# Mutations in a minibinder against YceD

The surface covered by the binder combined a hydrophobic patch with acidic helix and loop residues. It belonged to the large ribosomal RNA subunit accumulation protein YceD from Alcaligenaceae, and the binder was a 68-residue, three-helix design. All structures and binding outcomes were computed predictions, with no affinity measurements behind them.

Target sequence: MHGYPPHIDAIEFARREQEIVGEFNVHRFQRLLEGLPRQPDSSMVQYKLIGSRGLDGSPRLSLSVQANVVLECQRCLGDLGLDIDHQVTLELVRQESELDQDDLEDDDPDAPEKILGSPKFDVGELIEDELILEVPYVPKHEACTVDATVSAEGSADPPEAAQRPSPFAVLGQLKAKSK

Starting binder: QNSIGEYQFFINFVERYLRRYEGQSSDWYELLRMYRKLMRIIETASAKKIRKLMRDMLFVIREIDRAN

Modelled complex:
Amino acid sequence: MHGYPPHIDAIEFARREQEIVGEFNVHRFQRLLEGLPRQPDSSMVQYKLIGSRGLDGSPRLSLSVQANVVLECQRCLGDLGLDIDHQVTLELVRQESELDQDDLEDDDPDAPEKILGSPKFDVGELIEDELILEVPYVPKHEACTVDATVSAEGSADPPEAAQRPSPFAVLGQLKAKSK
Amino acid sequence: QNSIGEYQFFINFVERYLRRYEGQSSDWYELLRMYRKLMRIIETASAKKIRKLMRDMLFVIREIDRAN
Repeated sequence: MHGYPPHIDAIEFARREQEIVGEFNVHRFQRLLEGLPRQPDSSMVQYKLIGSRGLDGSPRLSLSVQANVVLECQRCLGDLGLDIDHQVTLELVRQESELDQDDLEDDDPDAPEKILGSPKFDVGELIEDELILEVPYVPKHEACTVDATVSAEGSADPPEAAQRPSPFAVLGQLKAKSK
Repeated sequence: QNSIGEYQFFINFVERYLRRYEGQSSDWYELLRMYRKLMRIIETASAKKIRKLMRDMLFVIREIDRAN
């Protein structure tokens, strides 16, 4: 059992069909936590990473991650725990140009998503990225215990527009630079 | 069917990088291009396509972090 995951040679890890299993404190994840309320000091992330090869011989990583993260309930503004139990299989590619194929619909929908493999692949960043992808923004208790009258009176509780205008204004300004 | 609110945590995460590193590298401009694409397709594309784009954006963000 590992603690915080090591760097690996991703392609070689997959070729050799290696496995690492570990757990570590969520506070190692600075990018993830920047967007979250405080987490309990004892909060852990558990992971398993397995190297494999697809039927076509392509190198793959299969990641399993479990964590409980505290979010802010958007109805009552109190703490809300989210249990994440996430599994993904990713295909490793050797060149960034293979990642630019994001786009068109003519690719096999059953093919695993692709990431760049490297000789010093940061497994911790991979786990953090997968957790960032799993966090919803608008989490709510099914029943808030803090203030039932607030939930009853929220006629526009979730912003039906669902967004803030300021990100678009920033985009307008940056558009002028892209010429 | 997707809603923009479902992905807003990720969107906020990307917007922090766009503000923090504004215009400093080719990777930043690539991230901006991908952000614009995400906002264009987020309500109509499949969840798989959205997540693929988001994962590709996270790769670019890691390159920005490595440069700084």

Each round mutated the template, meaning the best binder so far, which was replaced only when a variant ranked better.

1. Lysine 48, which touched target Pro109 and hydrogen-bonded to the Ala111 backbone from helix 3, was changed to methionine. The variant ranked worse. Met48 kept the proline contact but lacked a side-chain donor for the hydrogen bond, a likely cause.

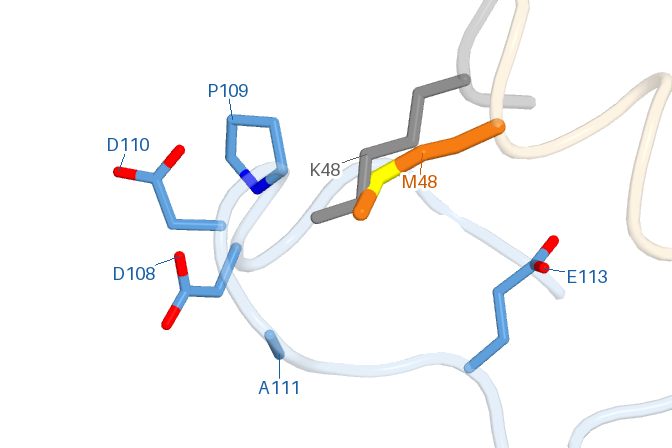
Lysine 48 to methionine near target Pro109 and Ala111, with the old side chain gray, the new one orange and target residues blue. These views use one predicted model apiece and draw its polar contacts as dashes; the text goes by what most predictions agree on, which may be fewer bonds.

2. Lysine 52 to arginine altered a helix 3 residue that grazed target Leu99, Gln101, Asp102 and Glu113. The mutation was predicted to be tolerated, without advantage, and was not kept. Arg52 rested against Glu113, perhaps offset by the loss of binder Lys37's salt bridge to Asp102.

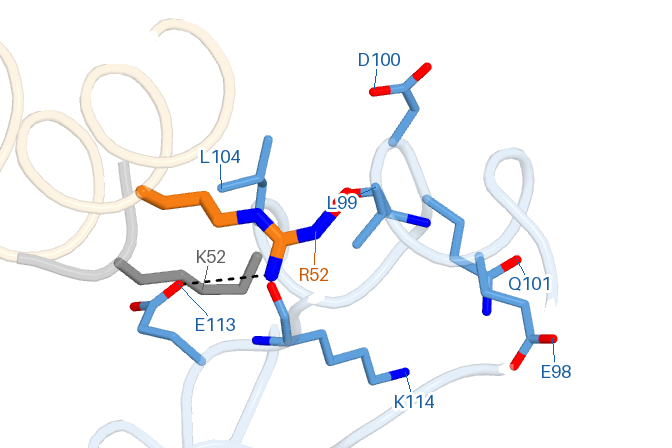
Lysine 52 to arginine beside target Leu99, Gln101 and Glu113.

3. Phenylalanine 9 in helix 1, nestled among target Leu32, Gly35, Leu36, Ile132 and Val135, was mutated to asparagine. A large predicted loss followed. Asn9 touched only target Tyr137 and was probably too small and polar to fill the hydrophobic pocket.

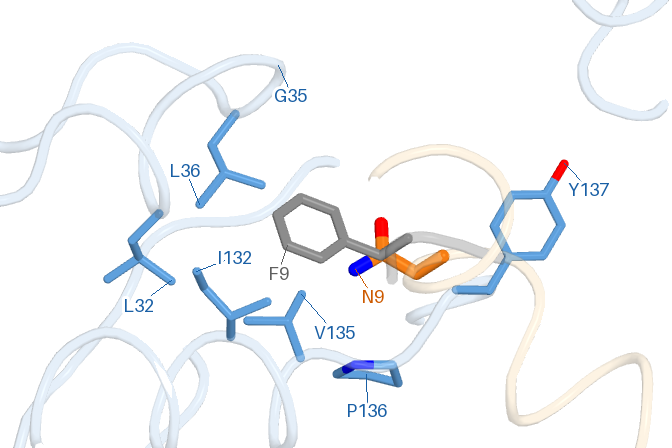
Phenylalanine 9 to asparagine with target Leu32, Leu36, Ile132 and Tyr137.

4. Phenylalanine 9 to tyrosine, in the same pocket, was paired with phenylalanine 13 to leucine, where the old ring met target Arg31 and Ile132. The design was predicted to bind more tightly and became the template. Tyr9 retained most pocket contacts and hydrogen-bonded to the target's Leu32 backbone, while Leu13 kept Ile132. The added bond may have helped, but neither mutation was tested alone.

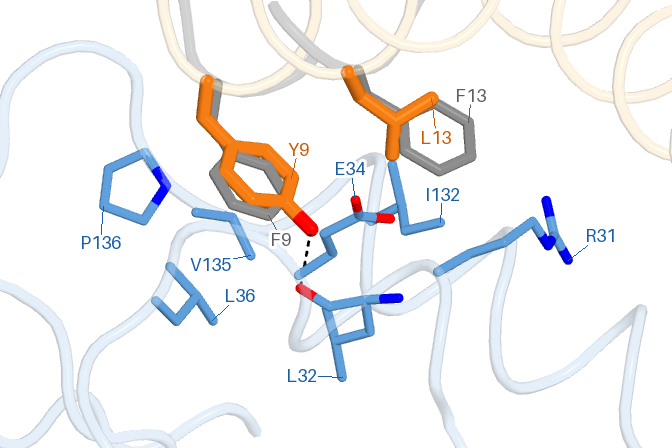
Phenylalanine 9 to tyrosine and phenylalanine 13 to leucine with target Arg31, Leu32 and Ile132.

5. Tyrosine 9 to tryptophan revisited the pocket, alongside arginine 20 to lysine at a helix 1 salt bridge to target Glu34. The pair scored far below the template. In a shifted pose, Trp9 lost target Leu32 and Ile132 while touching Gly35, Leu36, Val135 and Tyr137, and Lys20 had no lasting partner. Either an oversized ring or the broken bridge could have been responsible.

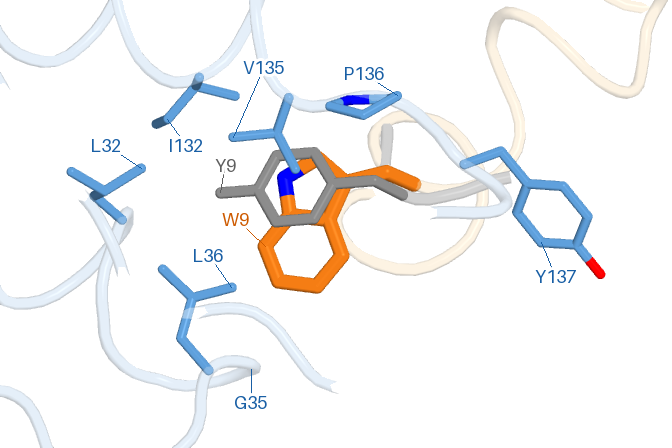
Tyrosine 9 to tryptophan among target Leu32, Leu36, Val135 and Tyr137.

6. Methionine 54, lying against target Leu133 from helix 3, was changed to arginine. This gave a predicted gain and was carried forward. Arg54 touched the same leucine, so the contacts did not explain the result, although extra positive charge may have suited the acidic surroundings.

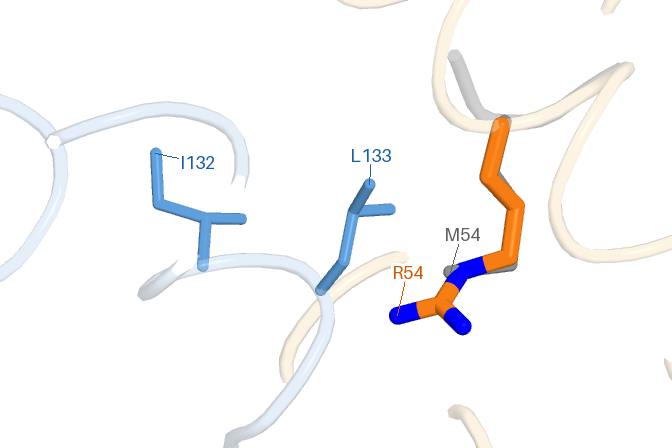
Methionine 54 to arginine beside target Ile132 and Leu133.

7. Arginine 55 to asparagine replaced a helix 3 residue that bridged target Glu113 and Glu130 and leaned on Leu133. The variant was predicted to bind more weakly. Asn55 made no stable contact and the binder sat differently, suggesting that the long cationic side chain had helped to position it.

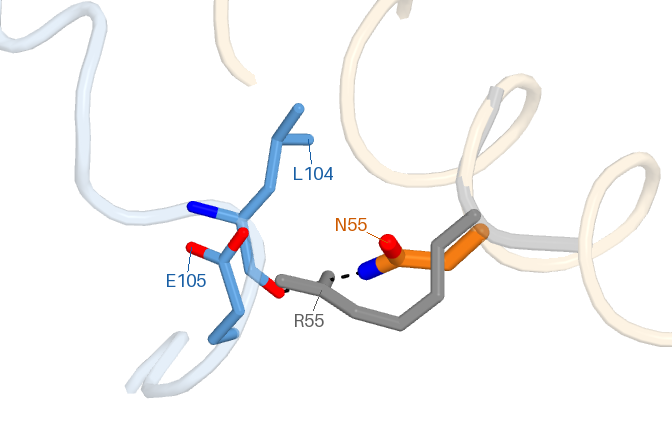
Arginine 55 to asparagine near target Leu104 and Glu105, with the old binder overlaid on the new pose.

8. Isoleucine 4, without a consistent partner in helix 1, and lysine 52, now against target Glu113, were both changed to arginine. The result ranked far worse. Arg4 hydrogen-bonded to the target's Gln163 backbone, and Arg52 formed a salt bridge with target Asp100. These added contacts left the decline unexplained.

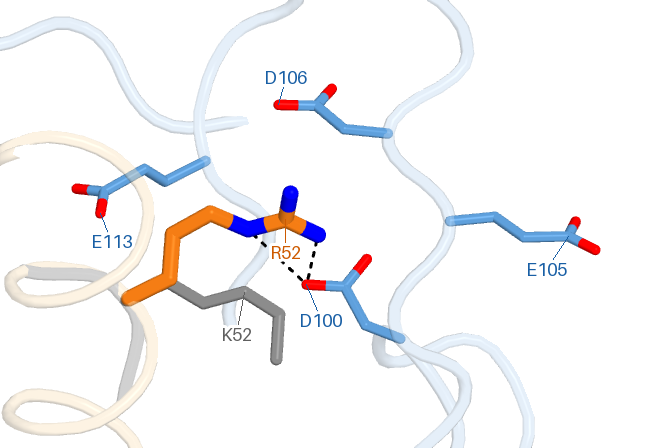
Lysine 52 to arginine near target Asp100 and Glu113, with the old binder overlaid on the new pose.

9. Tyrosine 9 to arginine and leucine 13 to threonine changed the pocket residue and its neighbor on target Ile132. Together they were predicted to be severely damaging. Arg9 reached only target Tyr137, Thr13 disengaged, and binder Arg16 and Arg20 lost contacts with target Glu34. Polar side chains probably could not anchor helix 1 on this hydrophobic patch.

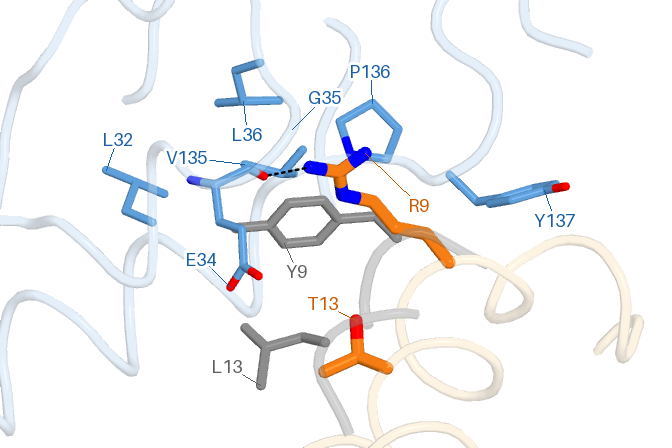
Tyrosine 9 to arginine and leucine 13 to threonine with target Leu32, Glu34 and Tyr137.

10. Arginine 16, salt-bridged to target Glu34 from helix 1, went to asparagine, and aspartate 65, brushing target Arg31 from helix 3, went to tyrosine. Predicted binding was much weaker. The pose moved, Asn16 scarcely reached Glu34, and Tyr65 hydrogen-bonded to target Gln30. The lost charge pair plausibly outweighed the new bond.

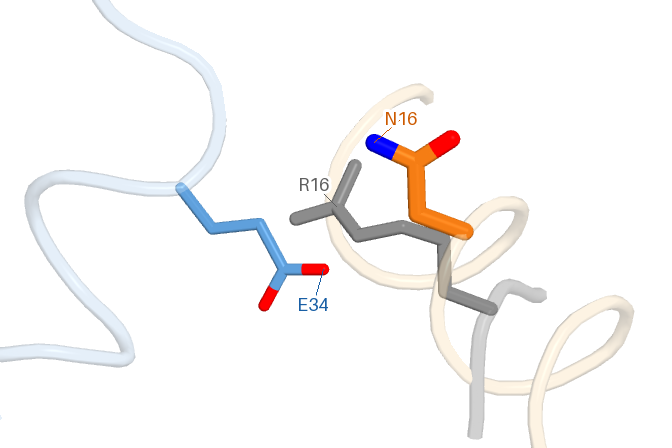
Arginine 16 to asparagine beside target Glu34.

11. Arginine 55, the partner of target Glu113, Glu130 and Leu133, was mutated to tyrosine. This design scored far below the template. Like asparagine, tyrosine found no lasting contact and the binder adopted another pose, again pointing to a need for positive charge here.

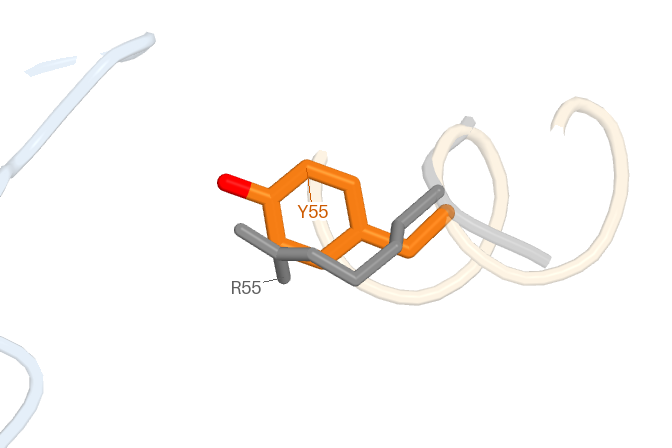
Arginine 55 to tyrosine, with the old binder overlaid on the new pose and no target residue near enough to draw.

12. Phenylalanine 10 to isoleucine in helix 1 accompanied lysine 49 to arginine in helix 3. The former residue had skimmed target Ile132, the latter Asp102 and Glu105. The predicted loss was large. Ile10 had no steady partner, while Arg49 hydrogen-bonded to the Asp102 backbone, modest changes that did not account for the drop.

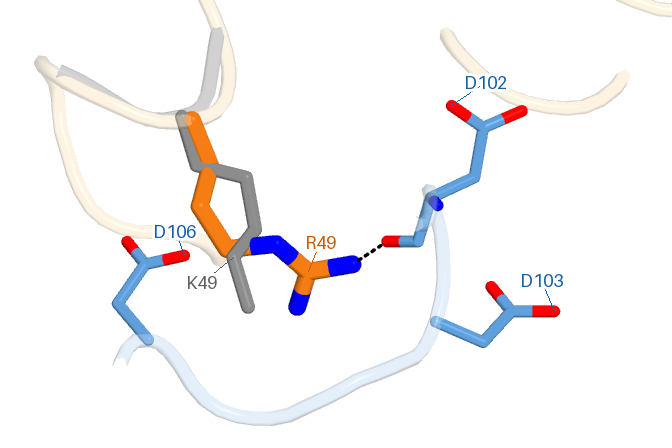
Lysine 49 to arginine near target Asp102, Asp103 and Asp106, with the old binder overlaid on the new pose.

13. Glycine 5 to proline and glutamine 8 to isoleucine altered the start of helix 1, where Gly5 grazed target Tyr137 and Val138 and Gln8 rested on Tyr137. The ranking was essentially unchanged, and the template stayed. Pro5 remained peripheral, while Ile8 touched target Arg164 and shared a backbone hydrogen bond with Tyr137. This edge appeared permissive.

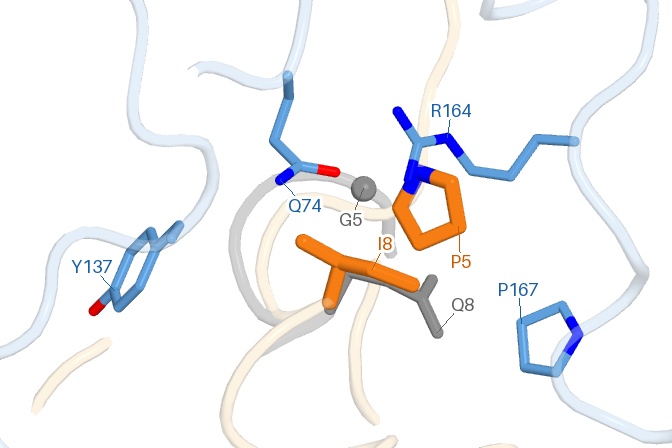
Glutamine 8 to isoleucine and glycine 5 to proline near target Tyr137 and Arg164, with the old binder overlaid on the new pose.

14. Glutamate 6 to arginine was combined with tyrosine 17 to phenylalanine, both in helix 1. Glu6 had lightly touched target Pro136 and Tyr137, and Tyr17 target Arg31. The combination ranked worse. Arg6 stayed marginal and Phe17 settled against Arg31, while binder Arg62 left Arg31 and binder Lys48 lost its bond to the target's Pro109 backbone. Those indirect losses may have contributed.

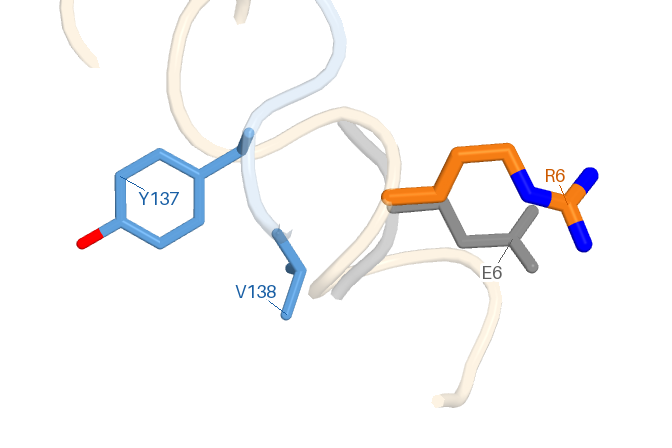
Glutamate 6 to arginine beside target Tyr137 and Val138.

15. Tyrosine 17 to phenylalanine, near target Arg31, recurred with lysine 48 to arginine, where the lysine hydrogen-bonded to the target backbone at Asp108, Pro109 and Ala111. The pair was predicted to be damaging. The pose shifted, Phe17 had no firm contact, and Arg48 kept the Pro109 and Ala111 bonds but lost Asp108. Lysine may have fitted this loop better, though the two effects were not separated.

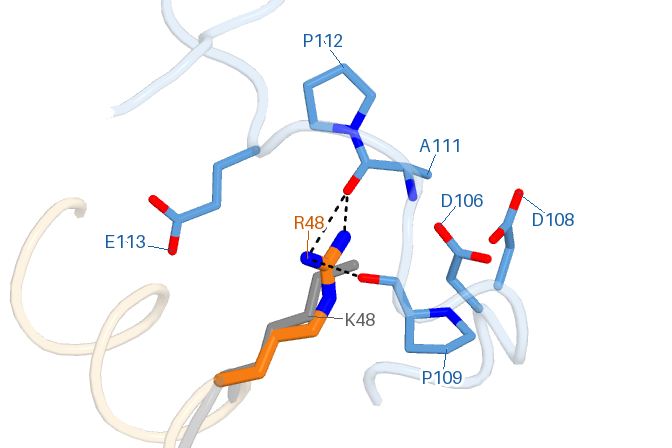
Lysine 48 to arginine near target Asp108, Pro109 and Ala111, with the old binder overlaid on the new pose.

16. In helix 3, arginine 51 was changed to glutamate and isoleucine 61 to leucine. Arg51 had bridged target Glu130 and Glu134, hydrogen-bonded to His86 and touched Leu133, whereas Ile61 only brushed target Arg31. The variant was predicted to bind far more weakly. Neither new residue held a contact, and binder Arg55 lost its bridge to target Glu113. Repulsion between carboxylates was a likely cause.

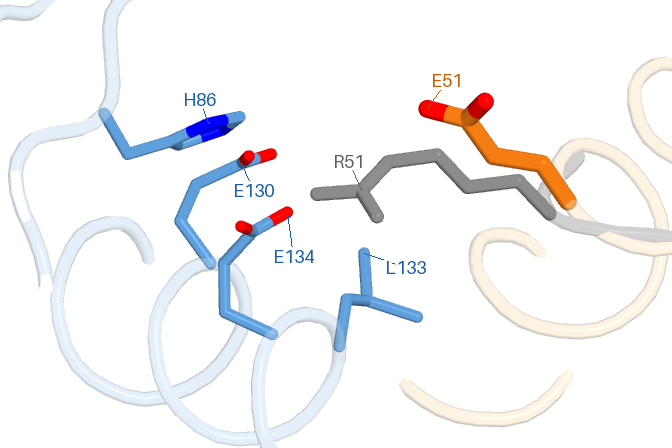
Arginine 51 to glutamate with target His86, Glu130, Leu133 and Glu134.

17. Arginine 16 to glycine and arginine 66 to glutamine replaced the salt-bridge partners of target Glu34 and Glu125, in helices 1 and 3 respectively. The design ranked far worse. Both positions disengaged, so lost charge pairing probably mattered, and glycine may also have loosened its helix.

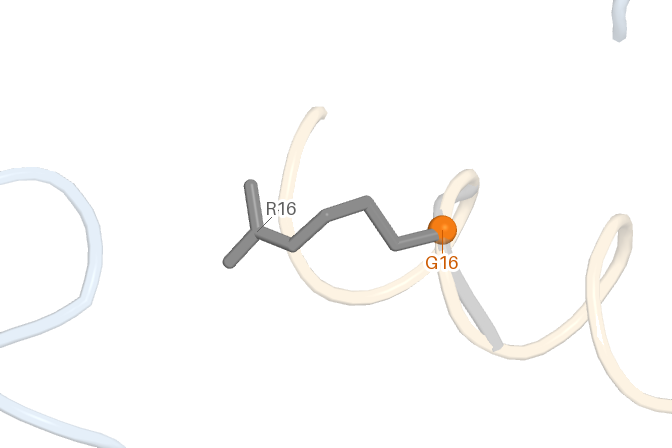
Arginine 16 to glycine, with the old binder overlaid on the new pose and no target residue near enough to draw.

18. Lysine 52, against target Glu113, was changed to arginine, and aspartate 56, without a regular partner in helix 3, to asparagine. The pair was predicted to be advantageous and was adopted. Arg52 touched target Asp100 and Glu113, Asn56 hydrogen-bonded to the Asp100 backbone, and binder Lys37, Leu53 and Phe59 gained contacts with target Asp103, Asp102 and Glu96, respectively. Removing a negative charge beside this acidic loop may have helped, since Arg52 alone had made little difference, albeit on an earlier template.

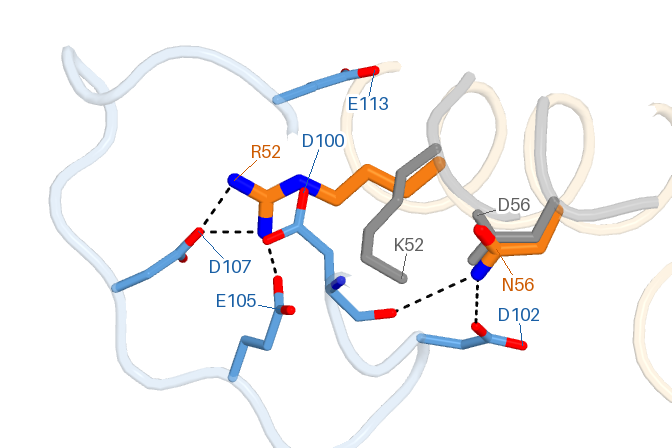
Lysine 52 to arginine and aspartate 56 to asparagine with target Asp100, Asp102 and Glu113.

The best design came from round 18 and carried phenylalanine 9 to tyrosine, phenylalanine 13 to leucine, lysine 52 to arginine, methionine 54 to arginine and aspartate 56 to asparagine. It ranked far better than the starting binder, and its interface was predicted with confidence.

Final binder: QNSIGEYQYFINLVERYLRRYEGQSSDWYELLRMYRKLMRIIETASAKKIRRLRRNMLFVIREIDRAN

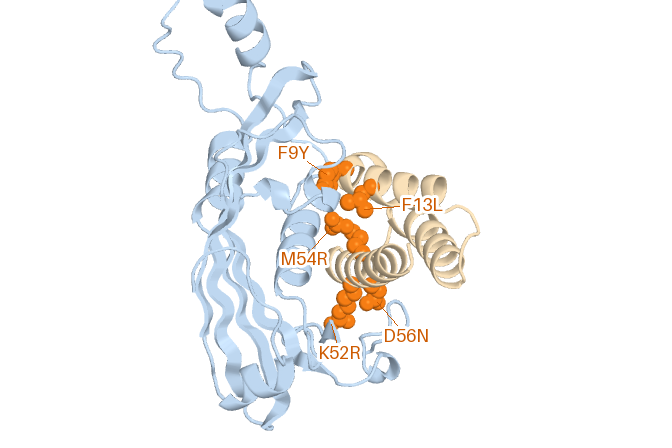
The final complex, with the target pale blue, the binder pale orange and side chains differing from the start as orange spheres.

Overall, the predictions favored a hydrophobic anchor flanked by positive charge. On binder helix 1, position 9 suited tyrosine or phenylalanine in the pocket formed by target Leu32, Leu36, Ile132 and Val135. Nonpolar binder residues 10 and 13 covered Ile132, and arginines 16 and 20 paired with target Glu34. On helix 3, the favored arrangement had Arg51 and Arg55 bridging target Glu113, Glu130 and Glu134, Arg54 and Leu58 on target Leu133, and Arg62 and Arg66 meeting target Glu125. Binder Lys48 and a neutral Asn56 supplied hydrogen bonds to the backbone of the target's acidic loop.

The predictions disfavored a small polar residue at binder position 9 and uncharged replacements at 48 or 55. On the less certain evidence of paired mutations, they also argued against tryptophan or arginine at 9, an acid at 51, and giving up the arginines at 16, 20 and 66.